Side-chain changes at the interface between a nanobody and a Liberibacter lysozyme

The surface covered by the nanobody was a largely helical face of the lysozyme from Candidatus Liberibacter solanacearum, on which aromatic and aliphatic side chains lay among polar and charged ones. All structures and binding effects described here were predicted by computation, and none was measured in a laboratory.

Target sequence: MAITEQQADDLLKWDVSKCLSQVFTVSPILIHAGENRISAIGDFVFNFGIGRYRASALRKCVDAEDWVTASHEIRKWVFAGGKKLNGLVLRGEVEAELLLKN

Starting nanobody: QWQLVESGGGLVQAGGSLRLSCTASGFISDMGVMGWYRQTAGNEREWVAAILPGGTTHYADSVKGRFTISRDNAKNTVYLQMNSLKPEDTAVYYCAALDLLRFVAGEESRYWGQGTPVTVSS

The two are predicted to dock like this:
Amino acid sequence: MAITEQQADDLLKWDVSKCLSQVFTVSPILIHAGENRISAIGDFVFNFGIGRYRASALRKCVDAEDWVTASHEIRKWVFAGGKKLNGLVLRGEVEAELLLKN
Amino acid sequence: QWQLVESGGGLVQAGGSLRLSCTASGFISDMGVMGWYRQTAGNEREWVAAILPGGTTHYADSVKGRFTISRDNAKNTVYLQMNSLKPEDTAVYYCAALDLLRFVAGEESRYWGQGTPVTVSS
């Protein structure tokens, strides 16, 4: 059974919002961060999962509010299934830029 | 569009207690993060406490064990119970909300109250 474009969009928004709730559980400092930083980490967790974020050097940088180092760490995440993927490289560059905006 | 209205601030002696309330005039979605911030003159607002949609709570280290955040969704109200108050807790306390569904939708999603002053005398 196919779902409508609107149903698919609503499901995505709900999934992303739940992802952000998980992010705030792990890194409560982000609750009061700017929209760019929240979006960067939310997008990262949506791609790689909360477990990998929780264990990461990226999380430590976020918790320390070291956004410069966080931007370097987030760019490193370019592999899925052992392969470097261009989509993950582009994702990482956008997220790194967002972490440095305020 | 929502408004957040704080109440319960005032003057209290060190060691005393206050309970702050914050009522939202609009409906907060099931994905609303509610919280409290405080600000002293000449300083940036400092995060104090938050309660997540699932009920998980977080506290700044300076208030852990003394302050408790809770919410009553039926009344659209969040509370901050402040015990064992210290002069360092003197500030204007602001209620805040972040609606995660509106945030993801690219809509205005952050809301602030006007603040309620708390003074803790030694």
């Amino acid at each position: 059974m196919a779902i409508t474009e609107q149903q698919a969009d609503d499901l995505l928004k709900w999934d992303v919002s739940k992802c952000l709730s998980q992010v705030f559980t792990v890194s409560p400092i982000l609750i009061h961060a700017g929209e760019n930083r929240i979006s960067a980490i939310g997008d990262f967790v949506f791609n790689f999962g909360i477990g990998r974020y929780r264990a990461s050097a990226l999380r430590k940088c976020v918790d320390a509010e070291d956004w410069v180092t966080a931007s370097h760490e987030i760019r490193k995440w370019v592999f899925a299934g052992g392969k470097k993927l261009n989509g993950l490289v582009l994702r990482g560059e956008v997220e790194a830029e967002l972490l440095l905006k305020n | 569009q929502w408004q957040l209205v704080e109440s319960g601030g005032g003057l209290v002696q060190a060691g005393g207690s206050l309970r702050l309330s914050c009522t939202a005039s609009g409906f907060i979605s099931d994905m609303g993060v509610m919280g409290w911030y405080r600000q002293t003159a000449g300083n940036e607002r400092e995060w104090v406490a938050a309660i997540l949609p699932g009920g998980t709570t977080h506290y700044a280290d300076s208030v852990k064990g003394r302050f408790t955040i809770s919410r009553d969704n039926a009344k659209n109200t969040v509370y901050l119970q402040m015990n064992s108050l210290k002069p360092e807790d003197t500030a204007v306390y602001y209620c805040a909300a972040l609606d995660l569904l509106r945030f993801v939708a690219g809509e205005e999603s952050r809301y602030w109250g006007q603040g309620t002053p708390v003074t803790v005398s030694s």

Residues were numbered sequentially along each chain, without an antibody numbering scheme. In the starting model, all three of the nanobody's binding loops (CDRs) met the target. M31 of CDR1 lay against target W14, S17 and K18, and V33 against target F24 and I31. L52 and H58 of CDR2 together covered target F24, T25 and P28. CDR3 stretched from target K13 to I38, while framework residues Y37 and W47 rested on target H32. Each mutant was made from the running best, initially this starting design, and compared with it.

The first mutant changed F to N at position 103 and S to Y at position 109, both in CDR3, and was predicted to impair binding severely. F103 had rested on target L20, E35 and I38, whereas S109 had no lasting contact. The mutant could not be placed reliably on the target. Replacing a large hydrophobic ring with a small amide was a plausible cause, although the two changes were not separated.

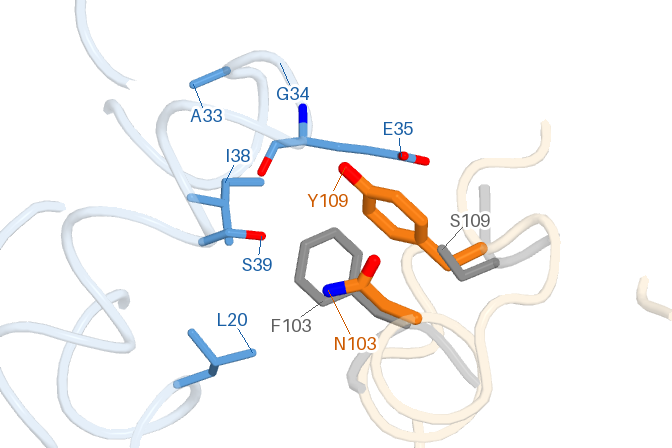
F to N at position 103 and S to Y at position 109, overlaid on the earlier pose near target L20, E35 and I38, with old side chains in gray, new ones in orange and target residues in blue. The close-ups each come from a single predicted structure, whose polar contacts are dashed; some don't hold up in repeat predictions, and the text doesn't count them.

Changing V to L at position 33, in CDR1, had a negative predicted effect. Valine had touched target F24 and I31, and with leucine no dependable binding arrangement emerged. Since both residues are hydrophobic, the difficulty probably lay in the extra length or different branching of leucine.

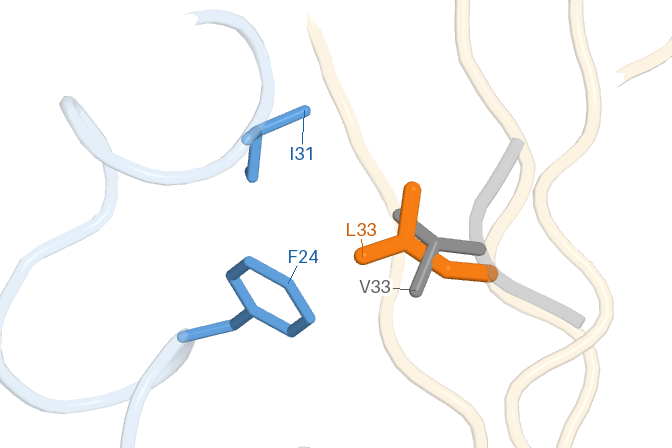
V to L at position 33, beside target F24 and I31.

The next mutant combined L to V at position 52, in CDR2, with R to Y at position 110, in CDR3, and left predicted binding essentially unchanged. Valine kept the contact with target F24 but gave up target T25, which binder T56 now touched. Arginine had formed hydrogen bonds to the backbone of target I31 and A33, whereas tyrosine lay against target E35. These exchanges may have balanced out, and the starting design remained the running best.

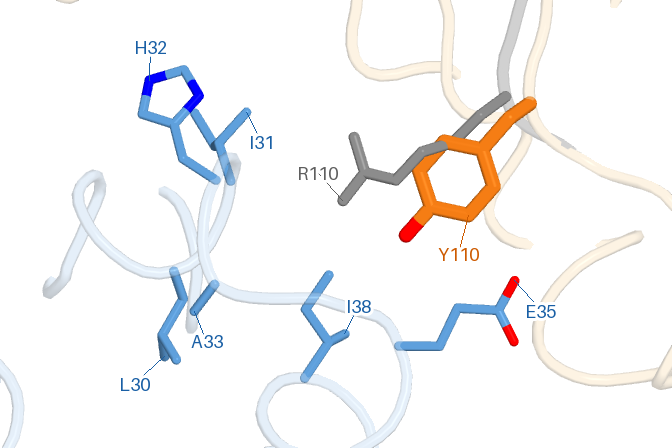
R to Y at position 110, near target I31, A33 and E35.

For P to V at position 53, in CDR2, with A to K at position 105, in CDR3, the predicted effect was strongly negative. Proline had only grazed target S21, and alanine had sat against target K13. The mutant's position on the target was uncertain. A lysine beside K13 could have caused charge repulsion, and removing proline could have loosened CDR2, but neither explanation was tested alone.

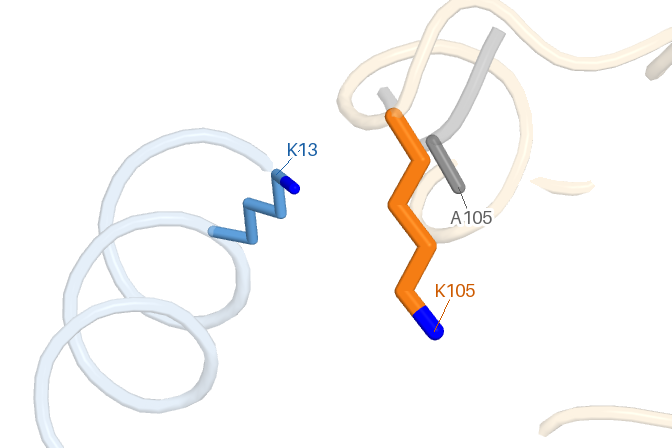
A to K at position 105, beside target K13.

Together, L to S at position 52 and F to I at position 103 were predicted to impair binding. Leucine had covered target F24 and T25, and phenylalanine target L20, E35 and I38. No trustworthy model of the new contacts was obtained. Both changes reduced the nonpolar surface offered to the target, so either might have contributed.

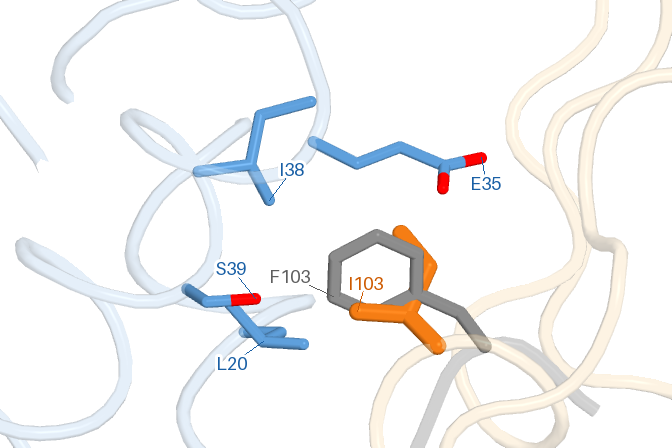
F to I at position 103, near target L20, E35 and I38.

A single change of V to D at position 104, in CDR3, had a large negative predicted effect. Valine had nestled against target K13, V16 and S17, and the mutant found no well-defined placement. Although K13 offered an opposite charge, stripping water from a carboxylate beside the nonpolar V16 probably cost more than any attraction returned.

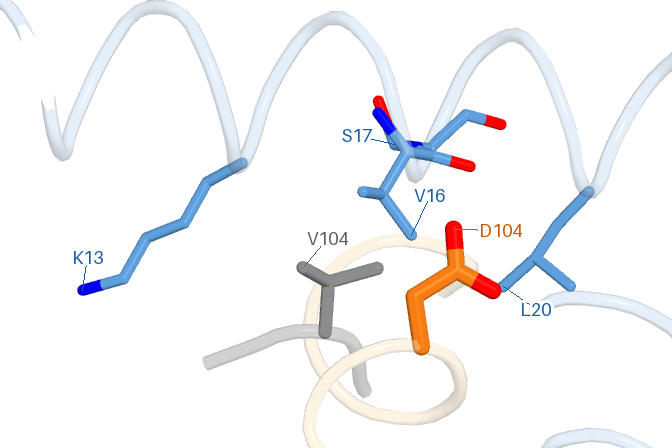
V to D at position 104, overlaid on the earlier pose beside target K13, V16, S17 and L20.

Two CDR2 changes, A to I at position 50 and L to V at position 52, were jointly predicted to improve binding. Alanine had scarcely reached target I31, whereas the larger isoleucine met target P28. Valine again kept target F24 and left target T25 to binder T56. Binder H58 gained a hydrogen bond to the backbone of target T25, and binder L98 reached target I31, although binder R110 lost its bond to target A33.

Enlarging one hydrophobic residue while trimming its neighbour may have seated the loop more closely. The earlier neutral mutant containing V52 hinted at a role for isoleucine, but it had carried another change and could not settle the question. I50 and V52 were carried forward in the new running best.

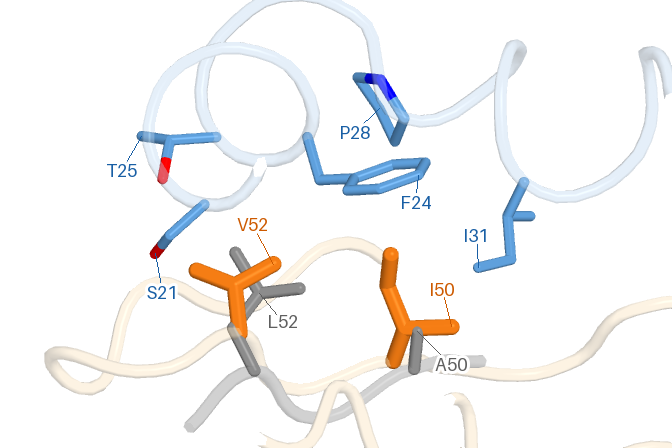
A to I at position 50 and L to V at position 52, near target F24, T25, P28 and I31.

On this background, V to I at position 104 was predicted to impair binding greatly. Isoleucine retained target V16 and S17 but exchanged K13 for L20, and binder A105 also lost target K13. One additional methylene group thus appeared sufficient to shift this part of CDR3, suggesting a site with little spare room.

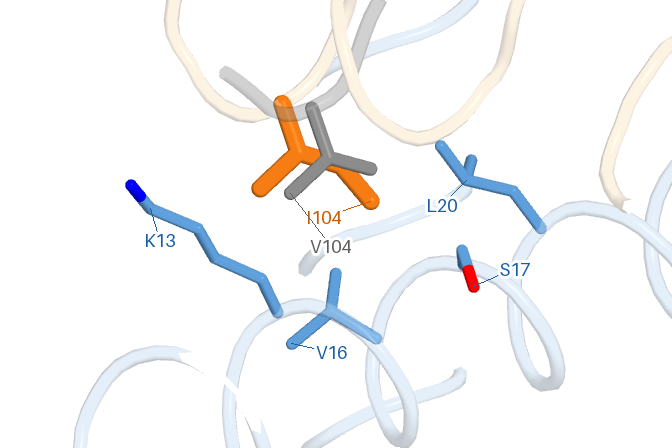
V to I at position 104, beside target K13, V16, S17 and L20.

Pairing F to I at position 103 with V to L at position 104 gave a strongly negative predicted effect. The original pair had spanned the target from K13, V16 and S17 to L20, E35 and I38, and the mutant could not be positioned with any certainty. Keeping both residues hydrophobic was not enough, which suggested that shape mattered at one or both positions.

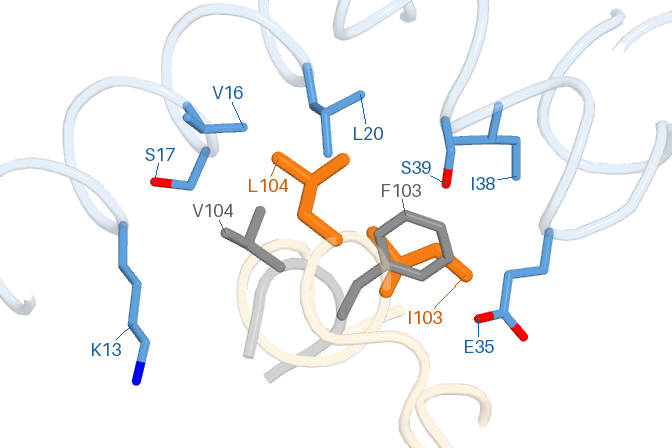
F to I at position 103 and V to L at position 104, overlaid on the earlier pose near target K13, V16, L20 and I38.

The change of L to Y at position 98, in CDR3, had a negative predicted effect. Tyrosine kept leucine's contacts with target F24 and I31 and added I38, so the contacts alone did not explain the result. Its polar hydroxyl may have been poorly accommodated among these hydrophobic residues.

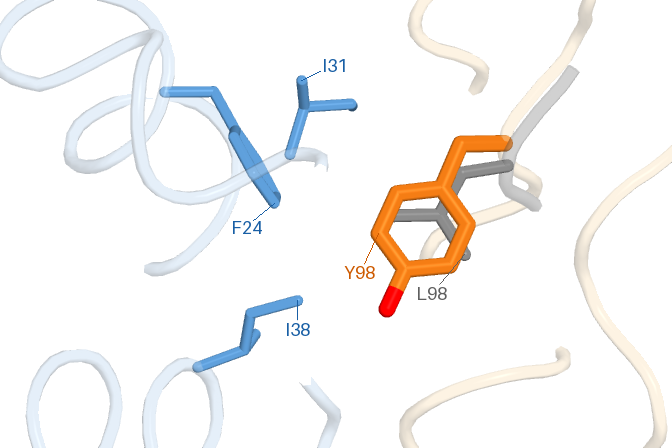
L to Y at position 98, beside target F24, I31 and I38.

A mutant with G to P at position 32, in CDR1, and V back to L at position 52 was predicted to impair binding. Neither residue at position 32 made a persistent contact. Leucine recovered target T25, but binder V33, I50 and T56 lost their respective contacts with target I31, P28 and T25. Proline might have distorted CDR1, or leucine might have crowded the neighbouring I50.

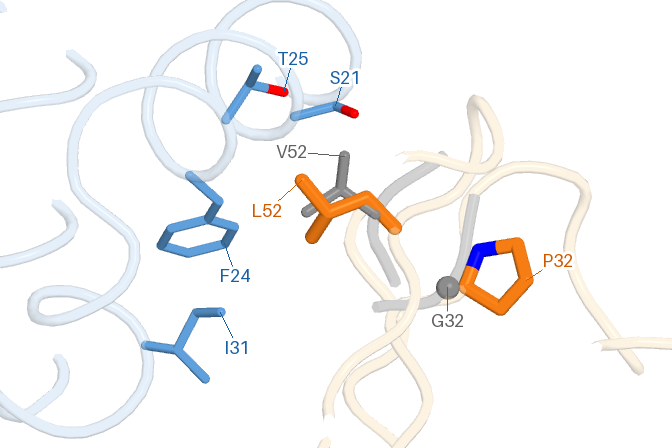
G to P at position 32 and V to L at position 52, near target S21, F24, T25 and I31.

With F to K at position 103 as the only change, the predicted effect was strongly negative. The ring had lain on target L20, E35 and I38, and no reliable complex was modelled with lysine. Any attraction to E35 apparently could not replace the packing of a broad nonpolar side chain against L20 and I38.

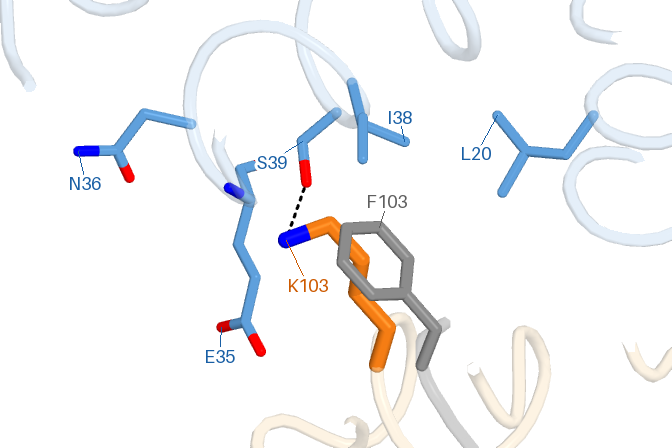
F to K at position 103, near target L20, E35 and I38.

Changing V to A at position 52 was predicted to impair binding severely. Valine had touched target F24, whereas the alanine mutant's placement was unresolved. A lone methyl group was probably too short to cover that ring.

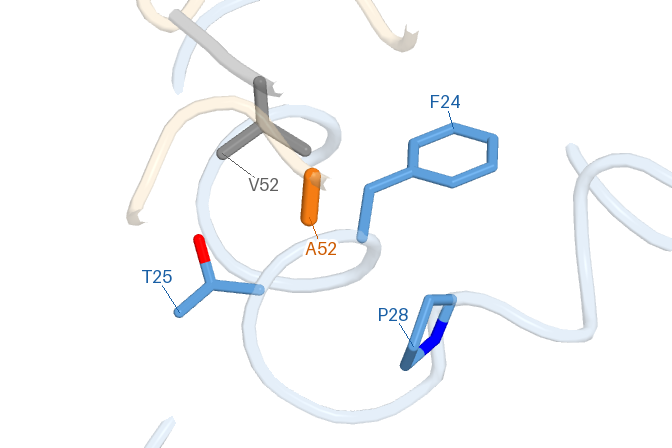
V to A at position 52, near target F24, T25 and P28.

For L to N at position 101, in CDR3, the predicted effect was negative. Leucine had rested on target W14 and S17. Asparagine left W14 and formed a hydrogen bond to S17, as did the backbone of binder L100, while binder I50 and L98 lost target P28 and I31, respectively. The new bonds seemed a poor exchange for hydrophobic contact with the tryptophan.

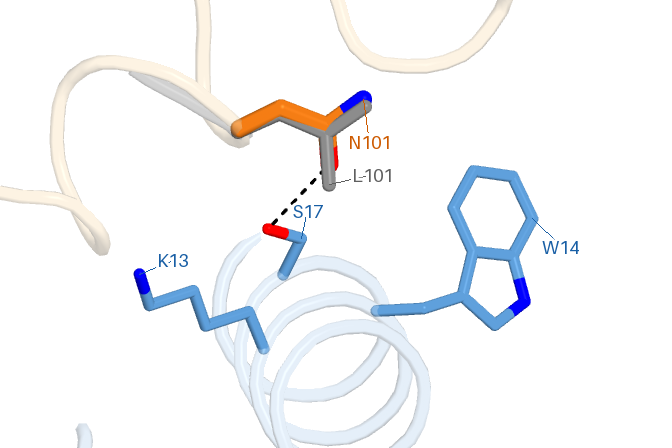
L to N at position 101, beside target K13, W14 and S17.

The combination of P to S at position 53 and F to Y at position 103 was predicted to impair binding greatly. Serine replaced proline's packing against target S21 with a hydrogen bond, and tyrosine kept target L20, E35 and I38. Binder Y37 and the L100 backbone gained hydrogen bonds to target H32 and S17, respectively, but binder W47 lost H32 and binder L98 lost target I31. A more flexible CDR2 or a partly buried hydroxyl could have been responsible.

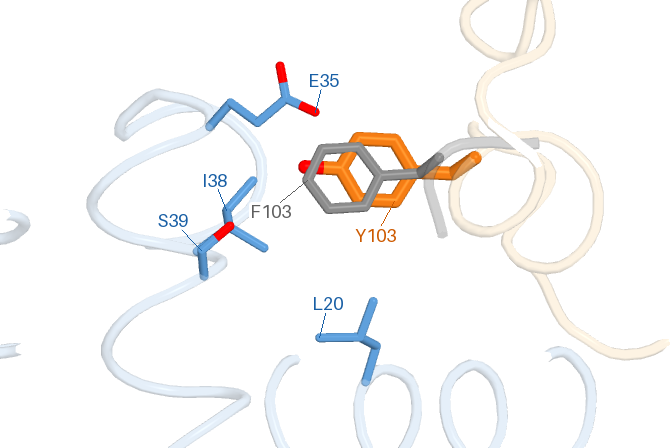
F to Y at position 103, near target L20, E35 and I38.

Another mutant, with M to D at position 31 and L to H at position 101, had a large negative predicted effect. Aspartate traded methionine's contacts with target W14, S17 and K18 for a hydrogen bond to S17, while histidine kept W14 but lost S17. Binder Y37 gained a hydrogen bond to target H32. Both changes made the surroundings of W14 more polar, which probably suited its ring poorly.

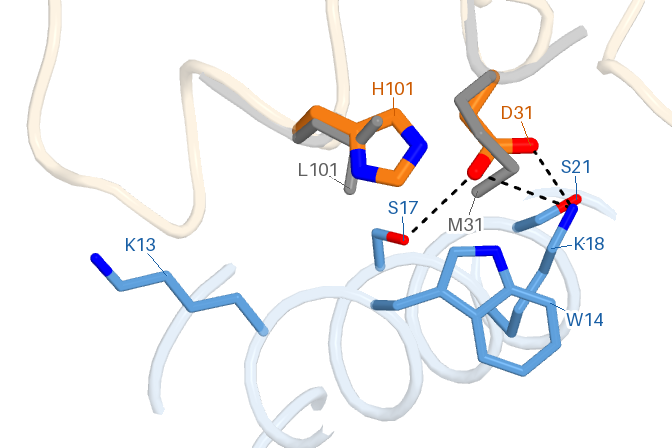
M to D at position 31 and L to H at position 101, near target W14, S17 and K18.

Changing L to F at position 98 was predicted to improve binding. Phenylalanine kept target F24 and exchanged I31 for I38. Binder Y37 gained a hydrogen bond to target H32, although binder V33 and I50 lost target I31 and P28, respectively. The contrast with tyrosine suggested that this hydrophobic site welcomed a ring provided it carried no hydroxyl. This mutant became the running best.

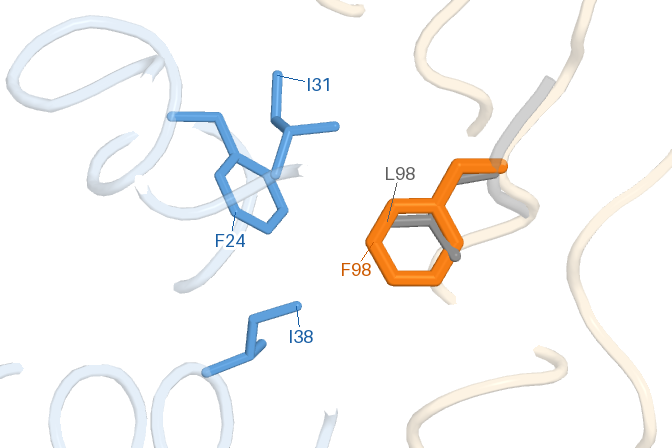
L to F at position 98, beside target F24, I31 and I38.

With F98 in place, L to N at position 101 had a strongly negative predicted effect. As before, leucine's packing against target W14 and S17 gave way to hydrogen bonds to S17 from asparagine and the binder L100 backbone. The result on both backgrounds supported the inference that covering W14 mattered more.

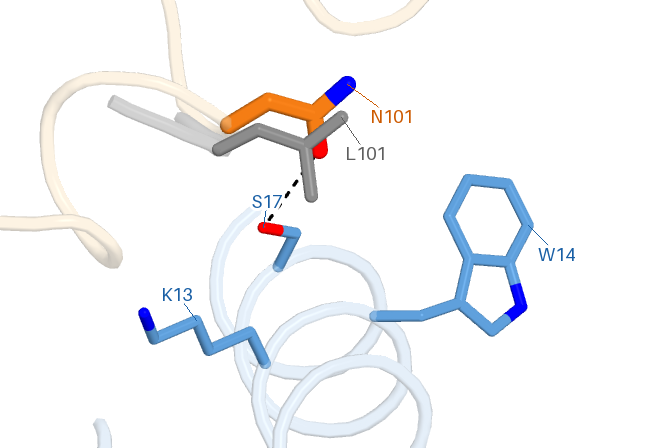
L to N at position 101, near target K13, W14 and S17.

The best design overall carried A to I at position 50, L to V at position 52 and L to F at position 98. Together these were predicted to improve binding greatly over the start, although the interface was modelled with only moderate confidence.

Final nanobody: QWQLVESGGGLVQAGGSLRLSCTASGFISDMGVMGWYRQTAGNEREWVAIIVPGGTTHYADSVKGRFTISRDNAKNTVYLQMNSLKPEDTAVYYCAAFDLLRFVAGEESRYWGQGTPVTVSS

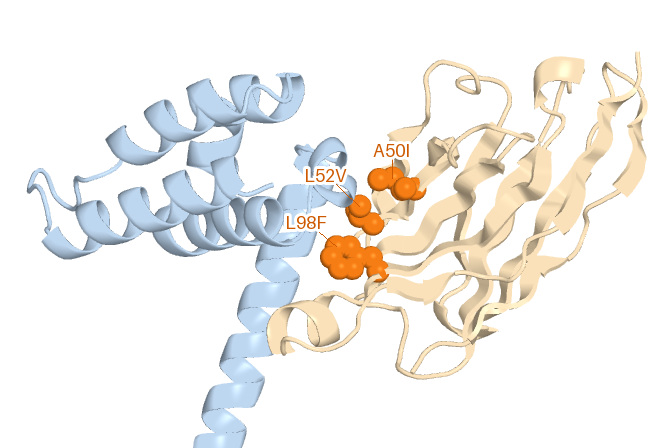
The whole final complex, with the target in pale blue, the binder in pale orange and the side chains that differ from the start as orange spheres.

Overall, the predictions favoured closely fitted hydrophobic side chains on this helical face. Around target F24, I31 and I38, they preferred phenylalanine at binder position 98, isoleucine at 50 paired with valine at 52, and valine over leucine at 33. They also favoured retaining binder F103 against target L20 and I38, the compact V104 against target V16, and M31 and L101 over target W14. Hydrogen bonds from binder Y37, H58 and R110 accompanied this packing in the final model. The predictions argued against charge at 103 or 104, even near an opposite charge, and against extra bulk at 104, alanine at 52, a hydroxyl on the ring at 98, and trading contact with target W14 for hydrogen bonds to target S17.